Interviewer: What surface does this binder cover? The target is an HTH hxlR-type domain-containing protein from Limosilactobacillus frumenti, and the binder is an 89-residue minibinder.

Target sequence: MLIMTNATNKTGINFALQVLSNEWQPRLLFWLGFRPFDETELQQLLPNATDTTIEHNLTCLQKLGIMNPIKDDDHKWTLTDAGASLRDLMFSLCIWGRHQIDDEEDRIPDEIVEPEKQASMKELVAYGKTLDKYFH

Starting binder: MSVEEGVRIARAYFKVLSFGFRLMPRLKREFDRKAEEIIREAEEELERAKRRGASEDEMEEILGRYIRRILKVAKRLMPAFMDFPFPHA

Co-folded model of the target and the binder:
Amino acid sequence: MLIMTNATNKTGINFALQVLSNEWQPRLLFWLGFRPFDETELQQLLPNATDTTIEHNLTCLQKLGIMNPIKDDDHKWTLTDAGASLRDLMFSLCIWGRHQIDDEEDRIPDEIVEPEKQASMKELVAYGKTLDKYFH
Amino acid sequence: MSVEEGVRIARAYFKVLSFGFRLMPRLKREFDRKAEEIIREAEEELERAKRRGASEDEMEEILGRYIRRILKVAKRLMPAFMDFPFPHA
Repeated sequence: MLIMTNATNKTGINFALQVLSNEWQPRLLFWLGFRPFDETELQQLLPNATDTTIEHNLTCLQKLGIMNPIKDDDHKWTLTDAGASLRDLMFSLCIWGRHQIDDEEDRIPDEIVEPEKQASMKELVAYGKTLDKYFH
Repeated sequence: MSVEEGVRIARAYFKVLSFGFRLMPRLKREFDRKAEEIIREAEEELERAKRRGASEDEMEEILGRYIRRILKVAKRLMPAFMDFPFPHA
């Protein structure tokens, strides 16, 4: 009897992990949950990402069925139904993870840290102007 | 920066964060209540600063403090906001 070794490594869990494989994909899922955006708008919402990074991740997520260009406007991207449901699961996973890290002082020793550097007041206001532009 | 613009900026943060609570109605109500109070306080302080001739830099510093307060409320109510979506928060 042939045992299929390494022939099929595509599982539902591996697919989900692939979609959440880097820091940019969860952020794209979040922003596109509000409305469609083009790449220029997404780059302004994600100023630490390069144009190439945003284009690459949108393309990868499109190939996985998570995001698509809008039929009547190829410049705008939107979530598919699969993408919208994944965004909701991602939020639940993040909440669960934060509860594991924050609620048990000894679970992650003295290394529990907030995300890196906090923004300055000037940076918060500048980013807020971008938000004001897009979220009237 | 006008007071009206400052309030719009704070409300933009509020709108985005409140969306993040959309599947958690009880937390959304609590966040919305606290954020509206903070925005009201921000408007009052910005108005006082404008009357005394505060510079644009002073107005932005005041606004930034209130934005940070809104973000802290959101992070306390929904820990996921510790990690994203904002690149600087």

Designer: A largely helical face, with hydrophobic patches around target F30, F91 and L124 and charges at R87, K129 and D132. The structures are computer models, and every binding effect is predicted from them rather than measured.

Interviewer: Is the candidate with binder swaps K34E and P85F predicted to strengthen or weaken binding?

Designer: Neither; predicted binding stays about the same, so the starting design remains the running best. Binder position 34, in helix 2, has no lasting target contact either way. In helix 4, proline touches target F30 and W31, while phenylalanine reaches R27, F30 and M90, perhaps an even trade.

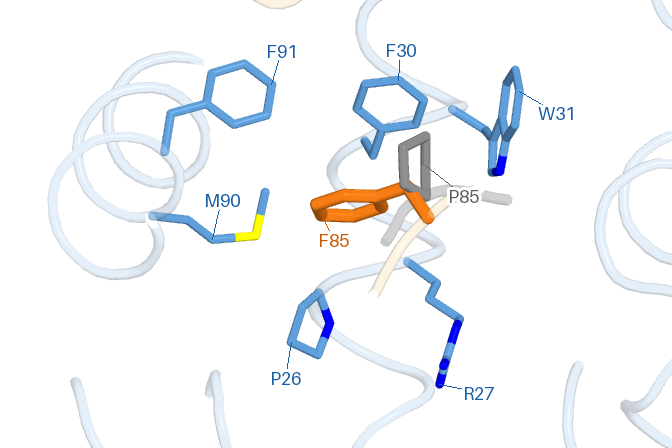
P85F near target R27, F30, W31 and M90, with the old side chain gray, the new one orange and target residues blue. Only one of the repeated predictions is pictured each time, with dashes for its possible hydrogen bonds; a bond that most other predictions lack is treated as absent in the text.

Interviewer: Do Y13A and F86Y make it bind better?

Designer: No, predicted binding is far worse. Y13, in helix 1, lies against target L124, Y127, G128 and L131 and hydrogen-bonds to the backbone there. Alanine only grazes L131. Loop residue 86 trades target W31 for P115, and the binder shifts position. Losing the Y13 ring is a plausible cause, though the swaps aren't separated.

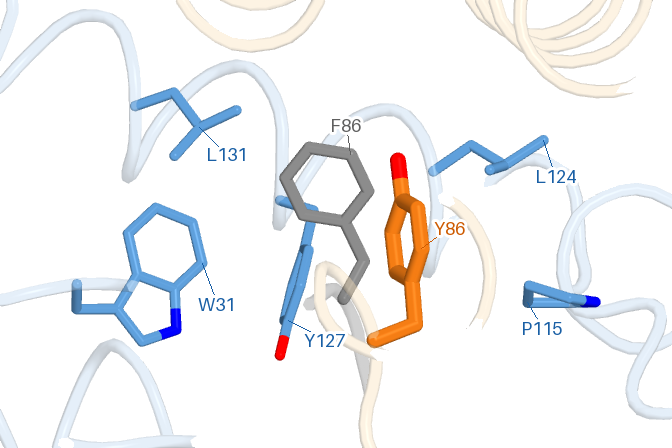
F86Y with target W31, P115 and Y127.

Interviewer: Do F19E and D57E leave binding intact?

Designer: Yes, and they are predicted to improve it, making this the running best. In helix 1, F19 touches target F34. Glutamate keeps that contact and adds a salt bridge to R87, which may explain the gain. Position 57, in helix 3, goes from brushing target K122 to no regular contact.

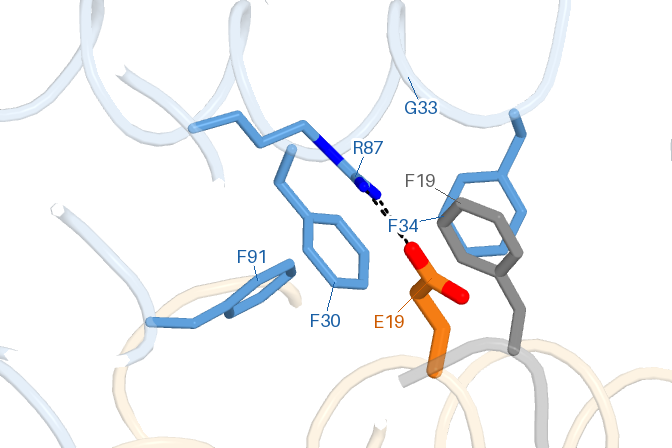
F19E with target F30, F34, R87 and F91.

Interviewer: With R8Y and L23V, does it hold on more tightly?

Designer: Seemingly not; its modelled grip stays similar, and neither swap is kept. In helix 1, R8 gives up a salt bridge with target D132, and tyrosine rests against H136 instead. In the following loop, the shorter valine keeps target D88 and F91 but loses S92.

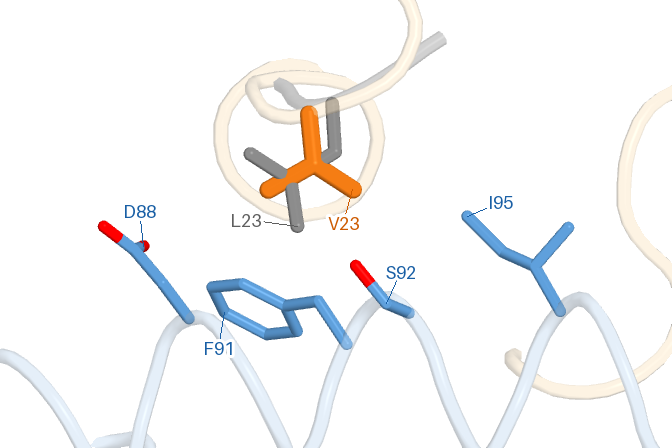
L23V with target D88, F91, S92 and I95.

Interviewer: Are E5H and P85N predicted to strengthen or weaken binding?

Designer: To strengthen it, and both join the running best. Position 5, in helix 1, only skims the target, at K129 before and D132 after. Position 85 moves from target F30 to R27, while binder F86 picks up F30 and A89 gains a backbone hydrogen bond to target Q118. Removing proline may let the binder's tail settle differently.

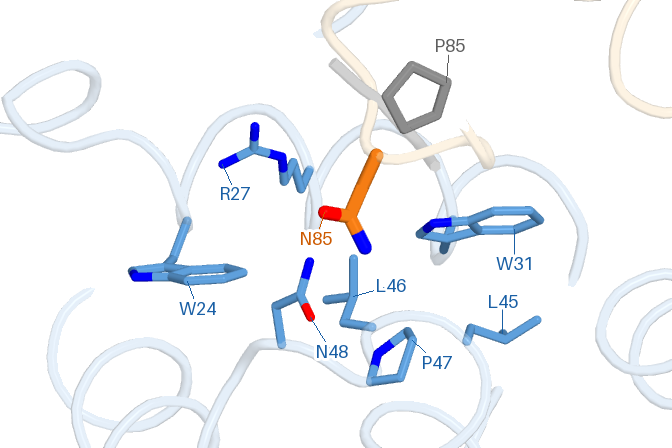
P85N with target W24, R27, W31 and P47.

Interviewer: Does the candidate with E19K and E60Y bind better?

Designer: No, it is predicted to bind far worse. Lysine 19 still touches target F34 but loses the bridge to R87. In helix 3, tyrosine 60 keeps target V125 but replaces a salt bridge to K129 with a hydrogen bond and packing. Removing both acids from beside positive target residues probably accounts for the drop.

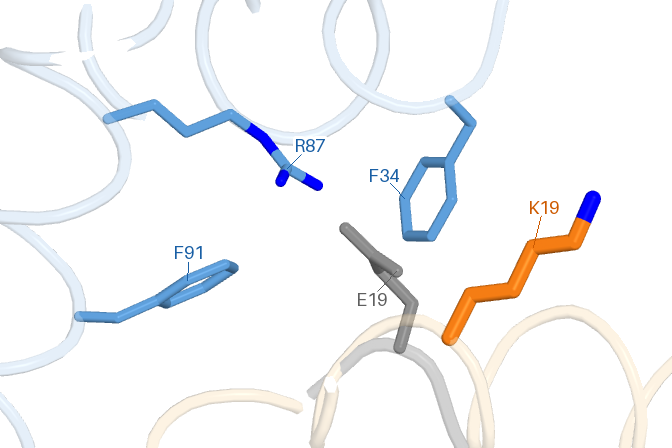
E19K with target F34, R87 and F91.

Interviewer: Does binding survive R8K and E60H intact?

Designer: No, they are predicted to impair it. Lysine 8 is still positive and touches target D132, but no longer forms the salt bridge. Histidine 60 keeps target V125 and loses K129. Since an earlier candidate tolerated losing the R8 bridge, I suspect position 60 more.

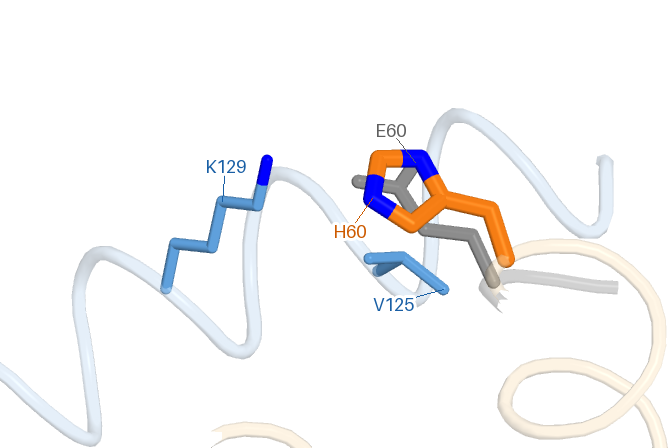
E60H with target V125 and K129.

Interviewer: Do Y13F and I67A give a tighter hold?

Designer: Seemingly not; the predicted grip loosens sharply. Phenylalanine keeps the ring's contacts, but without a hydroxyl it loses the hydrogen bonds to the backbone of target L124 and G128. I67, in helix 3, covers target L124 and V125, which alanine doesn't reach. Both swaps strip the same patch, and either could be responsible.

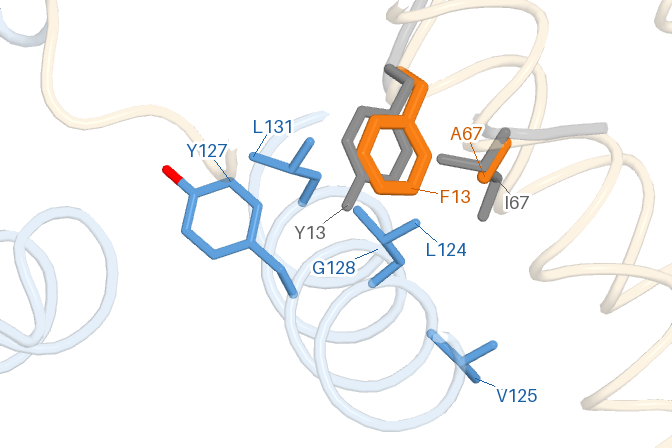
Y13F and I67A with target L124, V125, Y127, G128 and L131.

Interviewer: Is E19K with N85F predicted to strengthen or weaken binding?

Designer: To weaken it. Phenylalanine 85 leaves target R27 for F30, W31 and L131, a reasonable setting for an aromatic ring. Lysine 19 again loses the R87 bridge. Both candidates carrying it fall back, which suggests a positive charge is unwelcome near that arginine.

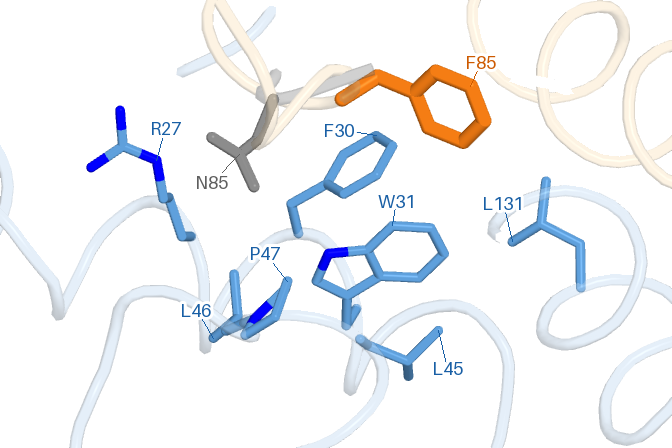
N85F with target R27, F30, W31 and L131.

Interviewer: Do P87V and H88L make for a better binder?

Designer: No, computed binding stays about the same, so they aren't carried forward. In the tail, P87 touches target L124 and Y127, whereas valine just brushes W31 and Y127. Leucine 88 trades target P115 and a backbone hydrogen bond with A119 for contact with Y127. The tail appears adaptable.

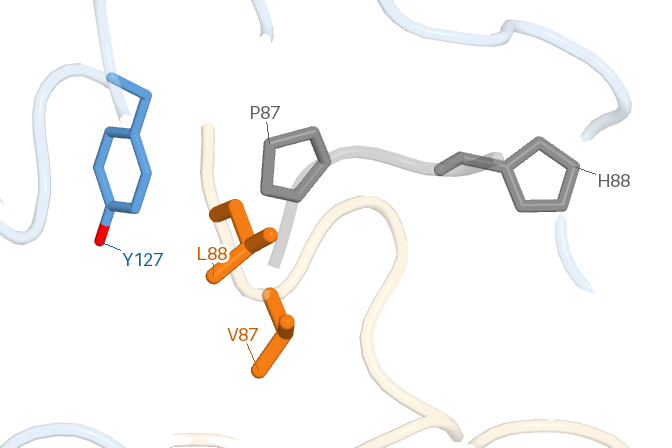
H88L and P87V near target Y127, with the old binder laid onto the new pose.

Interviewer: Do R26S and N85F leave binding intact?

Designer: Yes, and predicted binding improves, so this becomes the running best. Position 26, in helix 2, stays off the target. Phenylalanine 85 keeps target R27 and adds P26, F30 and M90, while binder L23 gains target I95. Burying the ring may help, but it sat in much the same place alongside K34E without a gain, so its benefit seems to depend on the surrounding sequence.

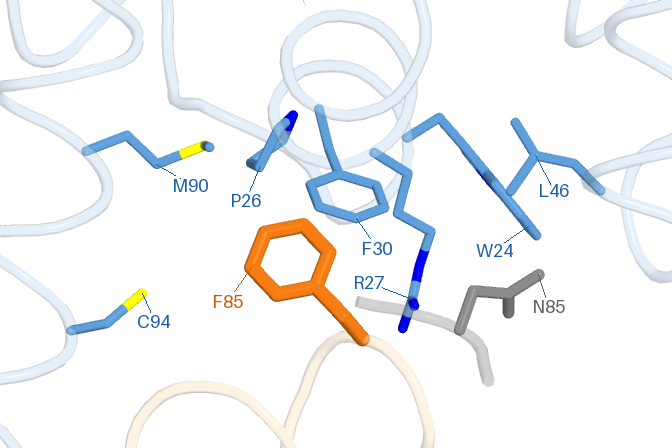
N85F with target P26, R27, F30 and M90.

Interviewer: Does the H5F and I67E candidate hold on more tightly?

Designer: Seemingly not; predicted binding is far worse, and the model finds no reliable placement, so there are no new contacts to read. H5 only grazed target D132, whereas I67 covered L124 and V125. Putting a charge against those hydrophobic side chains is the likelier problem.

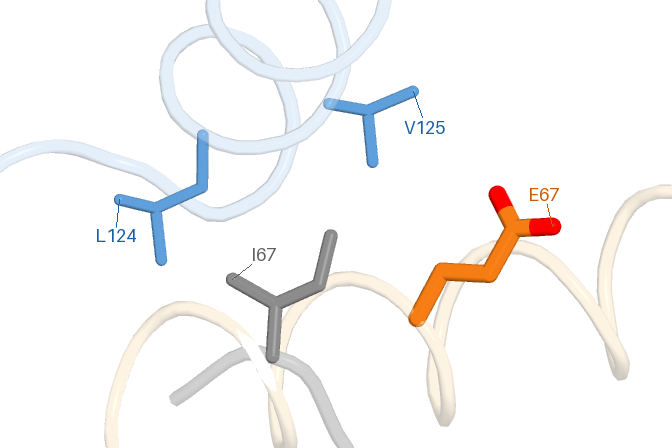
I67E near target L124 and V125, with the variant laid onto the earlier design's pose.

Interviewer: Are V16M and P87R predicted to strengthen or weaken binding?

Designer: To weaken it greatly. V16, in helix 1, nestles among target F30, W31, F34 and F135. Methionine keeps the first two and reaches L131, but loses F34 and F135. Position 87 makes only glancing contact, with target R27 before and V113 and P115 after. The aromatic cluster may prefer a compact side chain.

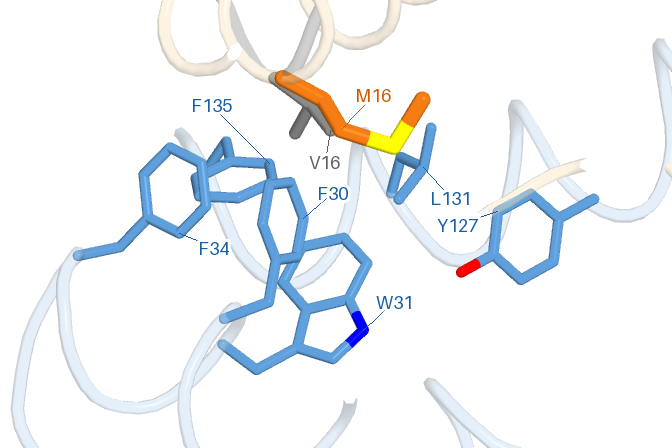
V16M with target F30, W31, F34, L131 and F135.

Interviewer: Do L63W and R68K make it bind better?

Designer: No, the predicted binding is much worse. Both sit in helix 3. L63 touches target V125, while the bulkier tryptophan finds no stable contact. Lysine 68 keeps target M121 and L124 but loses Q118 and arginine's hydrogen bond to the A119 backbone. Binder I67 also slips off L124, so the helix may be seated less well.

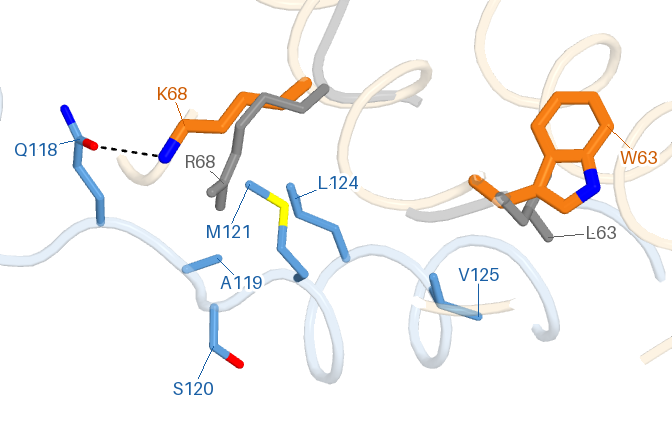
R68K and L63W with target Q118, A119, M121, L124 and V125.

Interviewer: Is binding left intact by I67S and R68F?

Designer: No, it is predicted to suffer. Small, polar serine loses target L124 and V125. Phenylalanine 68 keeps M121 and L124, but loses Q118 and cannot supply the hydrogen bond to A119. Every candidate replacing I67 or R68 has fared worse, though never with that swap alone.

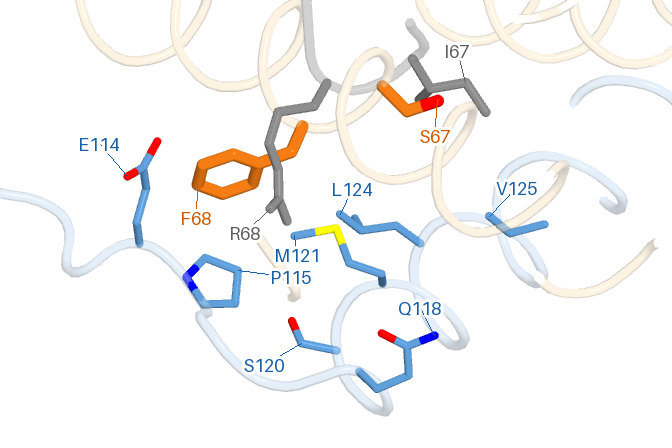
R68F and I67S with target Q118, M121, L124 and V125.

Interviewer: Do A12D and D83F tighten the hold?

Designer: Seemingly not; the modelled grip loosens. A12, in helix 1, fits against target L131 and D132. Aspartate gains a hydrogen bond to H136 but puts a negative charge beside D132. In helix 4, D83 loses its salt bridge with target R98, and phenylalanine merely brushes R27. Either electrostatic change could be costly.

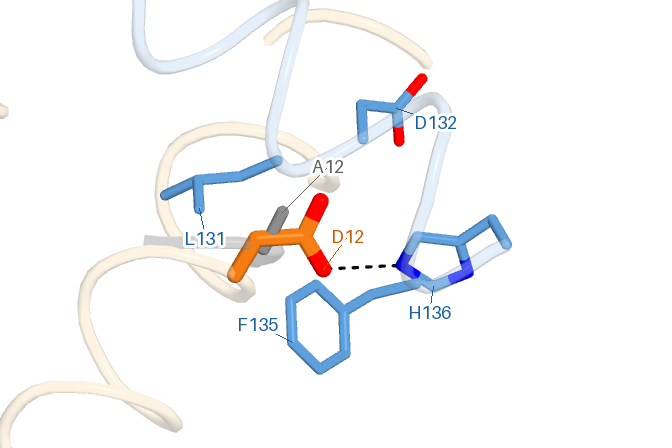
A12D with target L131, D132, F135 and H136.

Interviewer: Which design comes out best overall?

Designer: The candidate that added R26S and N85F. It differs from the start by E5H, F19E, R26S, D57E and P85F, and is predicted to bind far better, with a confidently modelled interface.

Final binder: MSVEHGVRIARAYFKVLSEGFRLMPSLKREFDRKAEEIIREAEEELERAKRRGASEEEMEEILGRYIRRILKVAKRLMPAFMDFFFPHA

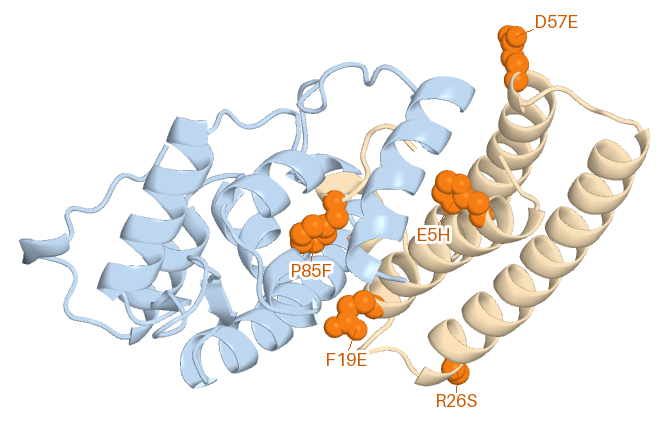
The whole final complex, with the target pale blue, the binder pale orange and side chains that differ from the start as orange spheres.

Interviewer: So what does this target want from a binder?

Designer: The swaps came in pairs, so individual roles are inferred, but the predictions favor close hydrophobic fit with matched charges around it. For the target helix around L124, that means tyrosine at binder position 13, aliphatic side chains at 63 and 67, and arginine at 68 reaching the A119 backbone. They favor compact valine at 16 in the target's aromatic cluster and, in the final context, phenylalanine at 85 against F30 and M90. Acids at binder positions 19, 60 and 83 complement target R87, K129 and R98.

Binder positions 8, 23, 87 and 88 tolerate at least some change. The predictions argue against lysine at 19, an acid at 12, extra bulk at 16 or 63, removing the ring or hydroxyl at 13, and anything small or charged at 67.